Target, an acylphosphatase from the Terrabacteria group: MEAVHLLVSGTVQGVGYRAACRRAAESAGATGWVRNLDDGRVEAVVAGSREAVEAMVVWCHEGPRAAVVDRVEAAPLDAPPPGLADRFEVR

Starting antibody Fv: VH: QVQLQQSGAELMNPGASVKISCKSTGYTSPDYIIEWVKQRPGHGLEWMGEIDLEDRKPNHNEKFKGKAIFTADASSNTAYMELSSLTSEDSAVYYCAREDDTIGSGLAYWGQGTLVTVSA VL: DVLMTQTPLSLPVSLGDQASISCRSSQTLVDAIGNNLLEWYLQKPGQSPKLLIYKASNRASGVPDRVSGSGSGTDFTLKISRVEAEDLGVYYCFQDKKVPLTFGGGTKLEIK

Predicted starting complex, target first:
């Protein structure tokens, strides 16, 4: 199991990013969560197999159809954070 | 089960505005998007835009920016589309649609359609 | 814009025939996690469109298994193995990968 912390910048709020991210994570078999930050970024934690985490990082650079993603800051985590739900959550 | 109920048919004068409603019942998720689709008589389907009911933020097909305004009332699970400066080109059936949350893809639920007729 | 091209525009058949409808997109519909964001809809006269296939090949609830979707990338096919009267109408493909979301021009399945 691998995990990554993501900060996504651009036109990424108000474009359905969180809902699309959850759907992408469920399709990829990843767990974690996604939320909007007050500074206009989207923050996510993604945990799963190496393939699932890698696919989700690539997806976050693409975003949903209405997003304009300027930058994704990805930081590997040593382990999945404790207390993750069985399903990917929108926070 | 989710159902989408649209407001009734409208007969309008040129230059007027009309507001169409789309009420969702059988709630499955707070985070869902309503799509709006236009179909002129004898024509195919055309995507007009969408609105996320949680954020109440619309996303338009550029072609309809300035023609259509999308709004929502999350407390009543109702999306709205307002068409302005009506012309005969706006005479069409307008559908609302949304995804099934469990599938996560595809417009599984459609309203019955709202016929807008703009007199000549 | 992603152009969606359906062929044929009209498909006359006899009941019991196999029918095949092509949809091609001007750009790939594969997303970063490997899903093809392509759907098929049937619109019967006087009715709202009905979802038949999502993610190129998955049947929606209540869709009979004589209706199937296949393809990936830019080239997609809908097949009906034994056409019944309830299959008649206009079929649309649809992409939901890029704004503006776009439908194909439609294929009318009709009795000879």

The starting design covers the target's G14 loop, the helical stretch from R18 to S27, and a patch from A55 to A66. Binder residues carry VH or VL, and all others are the target's. Numbering is sequential along each chain. Every structure and binding outcome here is a computed prediction, not an assay measurement.

Is VH D31→G + VH D52→E worth pursuing for binding? VH D31 in CDR-H1 grazes A19 and V90, and VH D52 in CDR-H2 grazes G16.

Prediction: Yes, it binds better and becomes the running best. VH E52 forms a salt bridge with R18, probably thanks to its longer reach, while VH G31 stays peripheral. New hydrogen bonds reach N36 and R87. Neither substitution is tested alone.

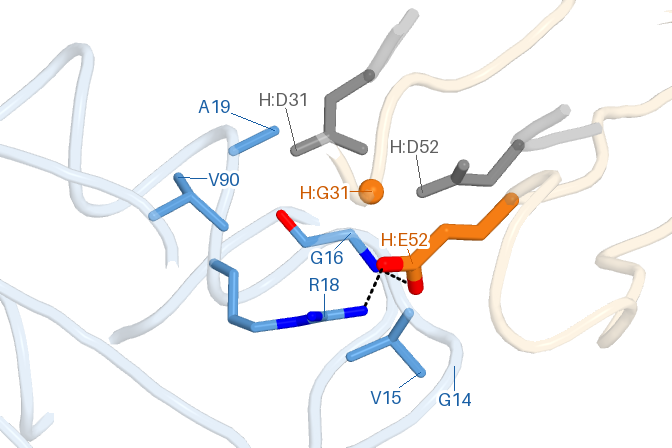
VH D31→G + VH D52→E near G16, R18 and A19, with old side chains gray, new ones orange and target residues blue. Each close-up shows one of several predicted models, with close polar atoms joined by dashes; only those that persist from model to model count as bonds in the text.

Is VL N35→R an upgrade over the running best? VL N35 in CDR-L1 hydrogen-bonds to S27.

Prediction: No, it is a sideways move and is not kept. The arginine packs against A24 instead, apparently an even trade.

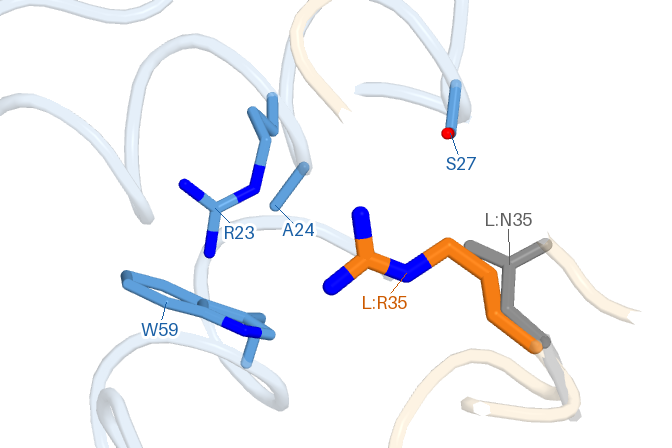
VL N35→R near A24 and S27.

In which direction does VH E50→Q + VH E52→F push binding? These CDR-H2 glutamates pair with R65 and R18, respectively.

Prediction: Sharply downward, so it is discarded. The mutant has no reliable docked structure. Removing both acids from an arginine-rich site may be responsible, as may the bulky ring.

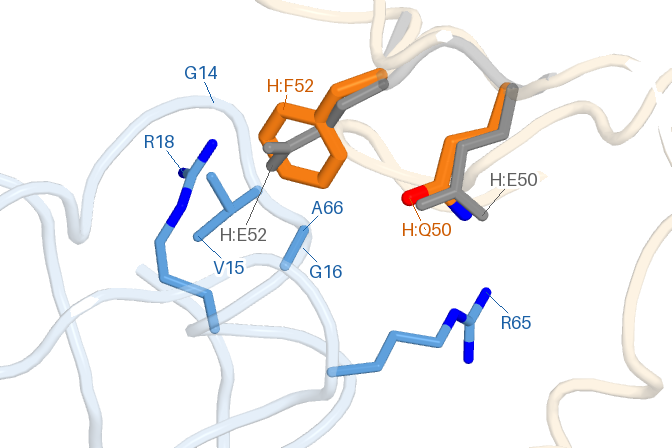
VH E50→Q + VH E52→F overlaid on the running best's pose, near R18 and R65.

Does the Fv bind better with VH P30→L + VL N35→H + VL K97→R? VH P30 in CDR-H1 rests on V90, VL N35 bonds to S27, and VL K97 in CDR-L3 brushes E62 and R65.

Prediction: No, about the same, and the running best stands. The leucine reaches V90 and R91, the histidine lies against S27, and the arginine pairs with E62. CDR-H3 loses backbone hydrogen bonds to R23 and R87, perhaps cancelling any gain.

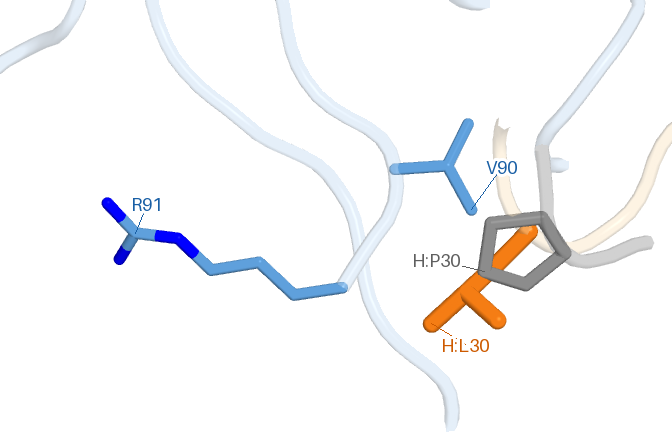
VH P30→L beside V90 and R91.

Is VL V99→L affinity-enhancing, affinity-reducing or neutral? This CDR-L3 valine sits against R65 and A66.

Prediction: Affinity-enhancing, and it is carried forward. Leucine touches the same residues, so the contacts do not explain the gain.

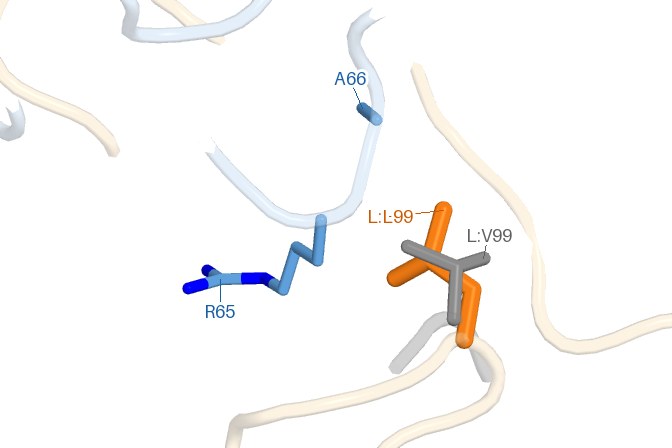
VL V99→L beside R65 and A66.

Is VH I103→R worth pursuing for binding? This CDR-H3 isoleucine only skims E26.

Prediction: Yes, it binds better and joins the running best. The arginine makes only light contact with R22, E26 and R87, but VH G104 gains backbone hydrogen bonds to R22 and E26, and VH P30 reaches R91. The benefit may come from how the loop settles.

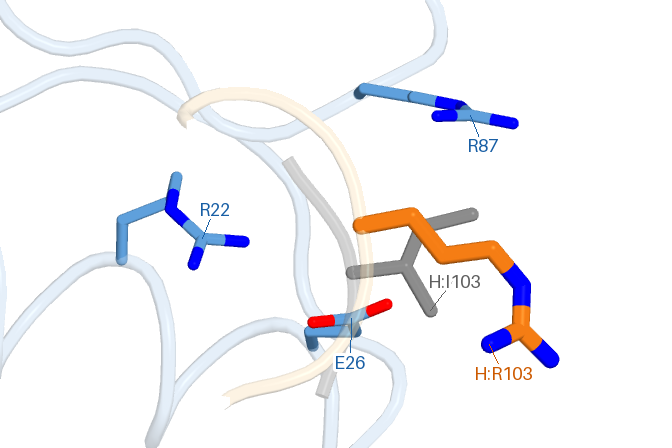
VH I103→R near R22, E26 and R87.

Is VH D55→Q + VL K97→R an upgrade over the running best? VH D55 in CDR-H2 pairs with R18, packs against G14, and hydrogen-bonds to N36 and the G14 backbone. VL K97 brushes E62 and R65.

Prediction: Yes, an upgrade, and both are kept. VH Q55 gives up the aspartate's polar links, bonds to Q13 and packs against Q13 and G14. VL R97 forms a salt bridge with E62. These gains seem to outweigh the losses, which include the R91 contact and the E26 bond. Credit is uncertain, since VL R97 also appears in a neutral mutant.

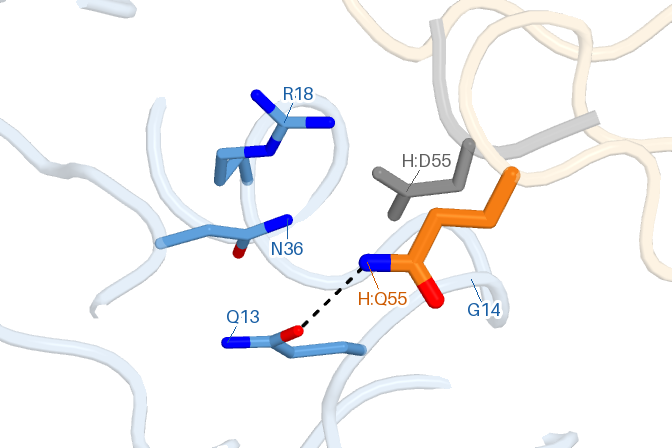
VH D55→Q near Q13, G14, R18 and N36.

In which direction does VL L101→F push binding? This CDR-L3 leucine lies against R65.

Prediction: Steeply downward, and the leucine stays. No dependable pose emerges, suggesting that the space beside R65 cannot take a rigid ring at this position.

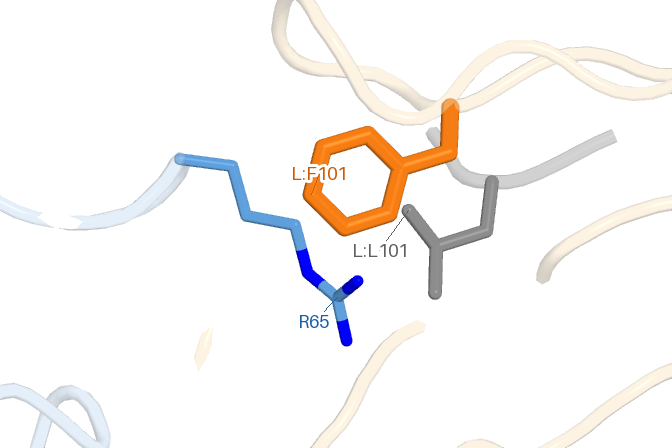
VL L101→F beside R65.

Does the Fv bind better with VH E54→A + VL D31→N? VH E54 in CDR-H2 pairs with R18, and VL D31 in CDR-L1 grazes E62.

Prediction: No, much worse, so neither is kept. The alanine has no stable target contact, VH Q55 loses Q13, and the asparagine still only grazes E62. The missing salt bridge is the likelier cause, though it is not isolated.

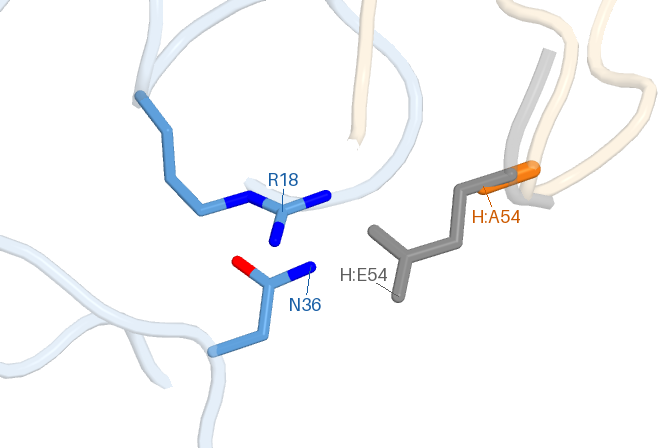
VH E54→A near R18 and N36.

Is VH S105→R + VL A32→G affinity-enhancing, affinity-reducing or neutral? VH S105 in CDR-H3 skims R23. VL A32 in CDR-L1 packs against E62 and bonds to it through its backbone.

Prediction: Strongly affinity-reducing, and it is dropped. The arginine finds no lasting partner, the glycine keeps the bond but loses the packing, and VH T102 loses a backbone bond to R22. Positive charge near R23 and a floppier CDR-L1 are both plausible causes.

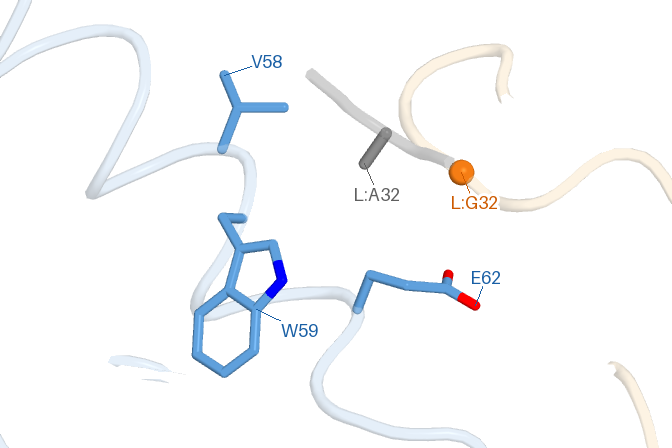
VL A32→G near V58, W59 and E62.

Is VH G31→R + VH G104→Y + VL I33→V worth pursuing for binding? VH G31 brushes G16 and R18, and VH G104 brushes R22, R23 and E26. VL I33 in CDR-L1 nestles against A24, A55 and W59.

Prediction: No, it binds worse and is set aside. The valine keeps those contacts and adds A28, while the tyrosine only grazes R23. VH R31 presses against the like-charged R18, which loses its salt bridge with VH E52. Repulsion probably contributes, and backbone bonds to E62 and R87 also disappear.

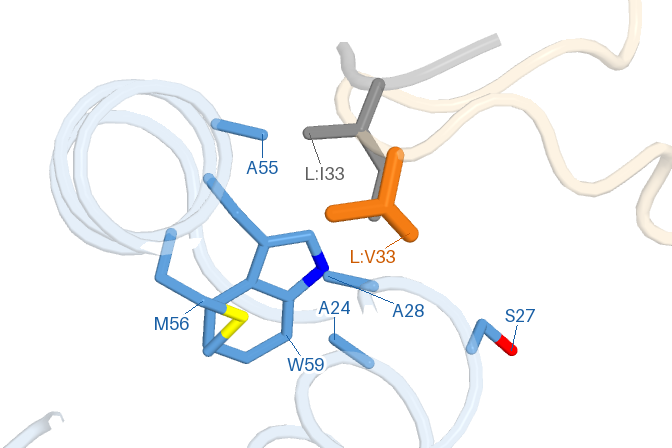
VL I33→V among A24, A28, A55 and W59.

Is VL A32→H an upgrade over the running best? The alanine meets E62 through packing and a backbone hydrogen bond.

Prediction: No, a downgrade, and it is not kept. Histidine retains only the packing. VH T102 now leans on R22 and E26, but CDR-H3 loses backbone bonds to R22 and R87. The ring may shift how the whole Fv sits.

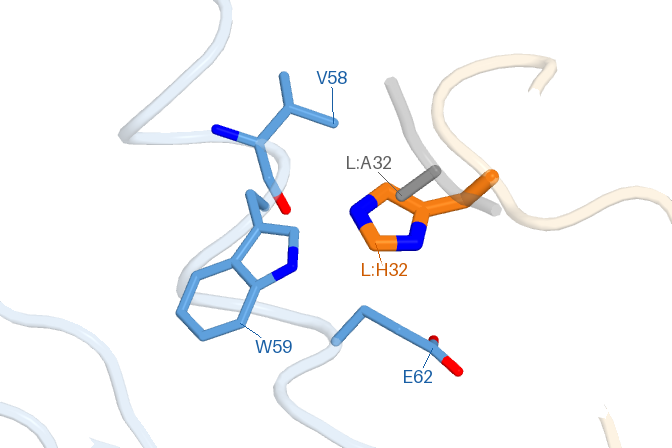
VL A32→H near V58, W59 and E62.

In which direction does VH P30→D + VH E54→D + VH Q55→R push binding? VH P30 rests on V90, VH E54 pairs with R18, and VH Q55 contacts G14 and bonds to Q13.

Prediction: Far downward, so the running best stands. The R18 salt bridge and Q13 bond survive, and VH E52 gains bonds to the G14 and G16 backbone, so the contacts explain little. Weaker V90 packing or added positive charge near R18 may be responsible.

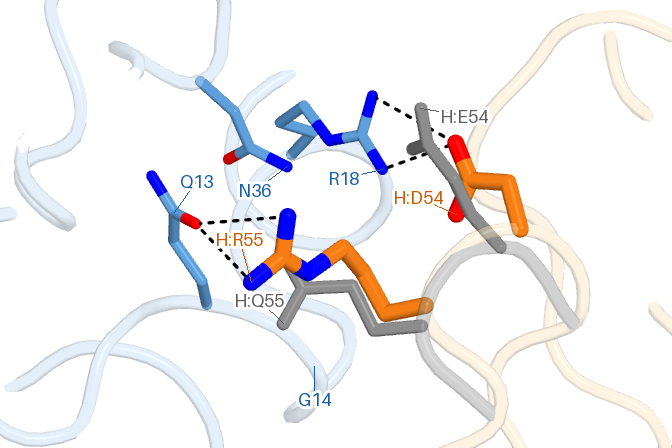
VH E54→D + VH Q55→R near Q13, G14 and R18.

Does the Fv bind better with VH E50→Y + VL A32→V + VL L99→Q? VH E50 pairs with R65, VL A32 packs against and bonds to E62, and VL L99 lies against R65 and A66.

Prediction: Yes, better, and all three are carried forward. The tyrosine trades the salt bridge for packing against V15 and R65 and a hydrogen bond to the V15 backbone. The valine loses the backbone bond but covers V58, W59 and E62, while the glutamine only brushes R65 and A66. CDR-H2 also gains bonds to the G14 and G16 backbone, though it loses Q13. A closer fit to this loop and the W59 patch plausibly helps, but no substitution is isolated.

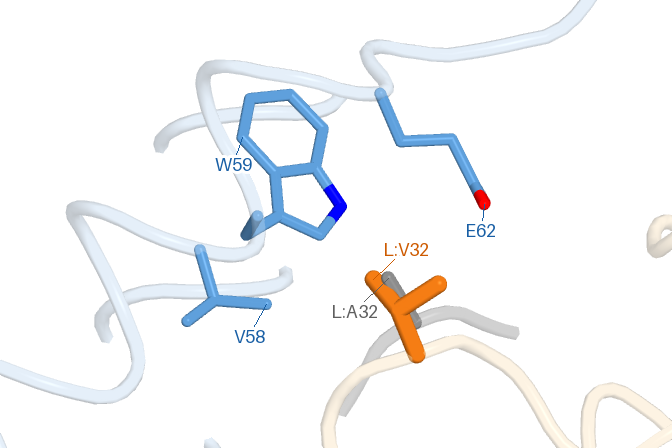
VL A32→V beside V58, W59 and E62.

Is VH G31→E + VL N35→K + VL R97→F affinity-enhancing, affinity-reducing or neutral? VH G31 skims R18, A19 and V90, VL N35 bonds to S27, and VL R97 pairs with E62.

Prediction: Strongly affinity-reducing, and it is discarded. The mutant has no trustworthy pose, so there are no contacts to interpret. Phenylalanine cannot pair with E62, and glutamate may crowd the glycine's spot, but either explanation is a guess.

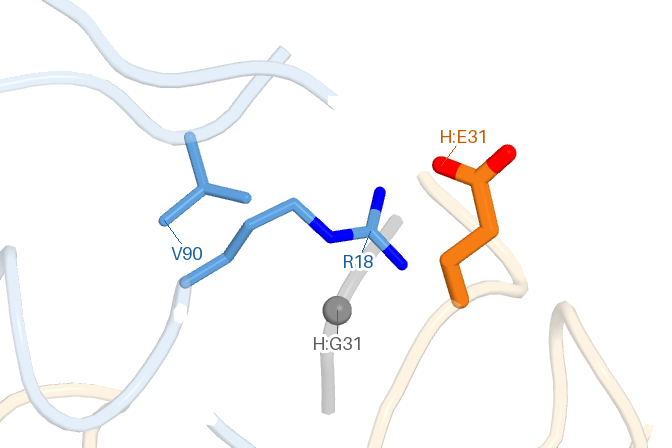
VH G31→E overlaid on the running best's pose, near R18 and V90.

The best design overall carries VH D31→G + VH E50→Y + VH D52→E + VH D55→Q + VH I103→R + VL A32→V + VL K97→R + VL V99→Q. It is predicted to bind far better than the start, with a confidently modelled interface.

Final design: VH: QVQLQQSGAELMNPGASVKISCKSTGYTSPGYIIEWVKQRPGHGLEWMGYIELEQRKPNHNEKFKGKAIFTADASSNTAYMELSSLTSEDSAVYYCAREDDTRGSGLAYWGQGTLVTVSA VL: DVLMTQTPLSLPVSLGDQASISCRSSQTLVDVIGNNLLEWYLQKPGQSPKLLIYKASNRASGVPDRVSGSGSGTDFTLKISRVEAEDLGVYYCFQDRKQPLTFGGGTKLEIK

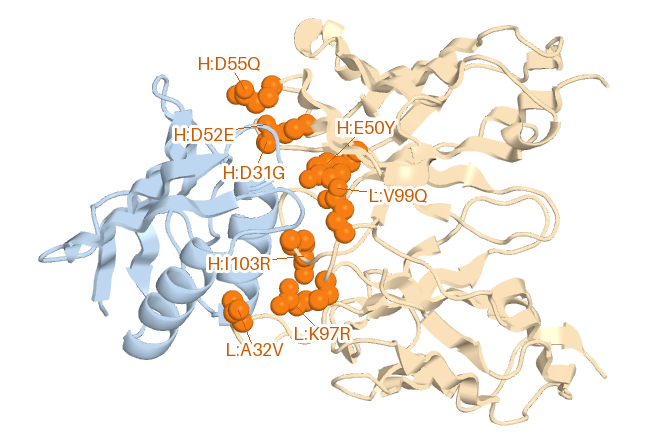
The whole final complex, with the target pale blue, the binder pale orange and side chains that differ from the start as orange spheres.

Against this target, the predictions favor acids facing its arginines: VH E52 and VH E54 at R18, VH E99 at R22 and R23, and VH E35 and VL D96 at R65. VL R97 supplies the opposite charge for E62. The G14 to G16 backbone suits hydrogen-bonding partners such as VH Y50 and VH N59. CDR-H3 grips R22 and E26 through its backbone and does better with arginine than isoleucine at VH 103. Compact hydrophobic residues fit elsewhere, with VL V32 and VL I33 around W59, VH P30 on V90, and leucine retained at VL 101.

The predictions argue against phenylalanine at VL 101 and histidine at VL 32. Less certainly, since the evidence comes from combined substitutions, they disfavor removing the acid at VH 52 or VH 54, adding arginine near R18 or R23, and putting a large charged side chain at VH 31.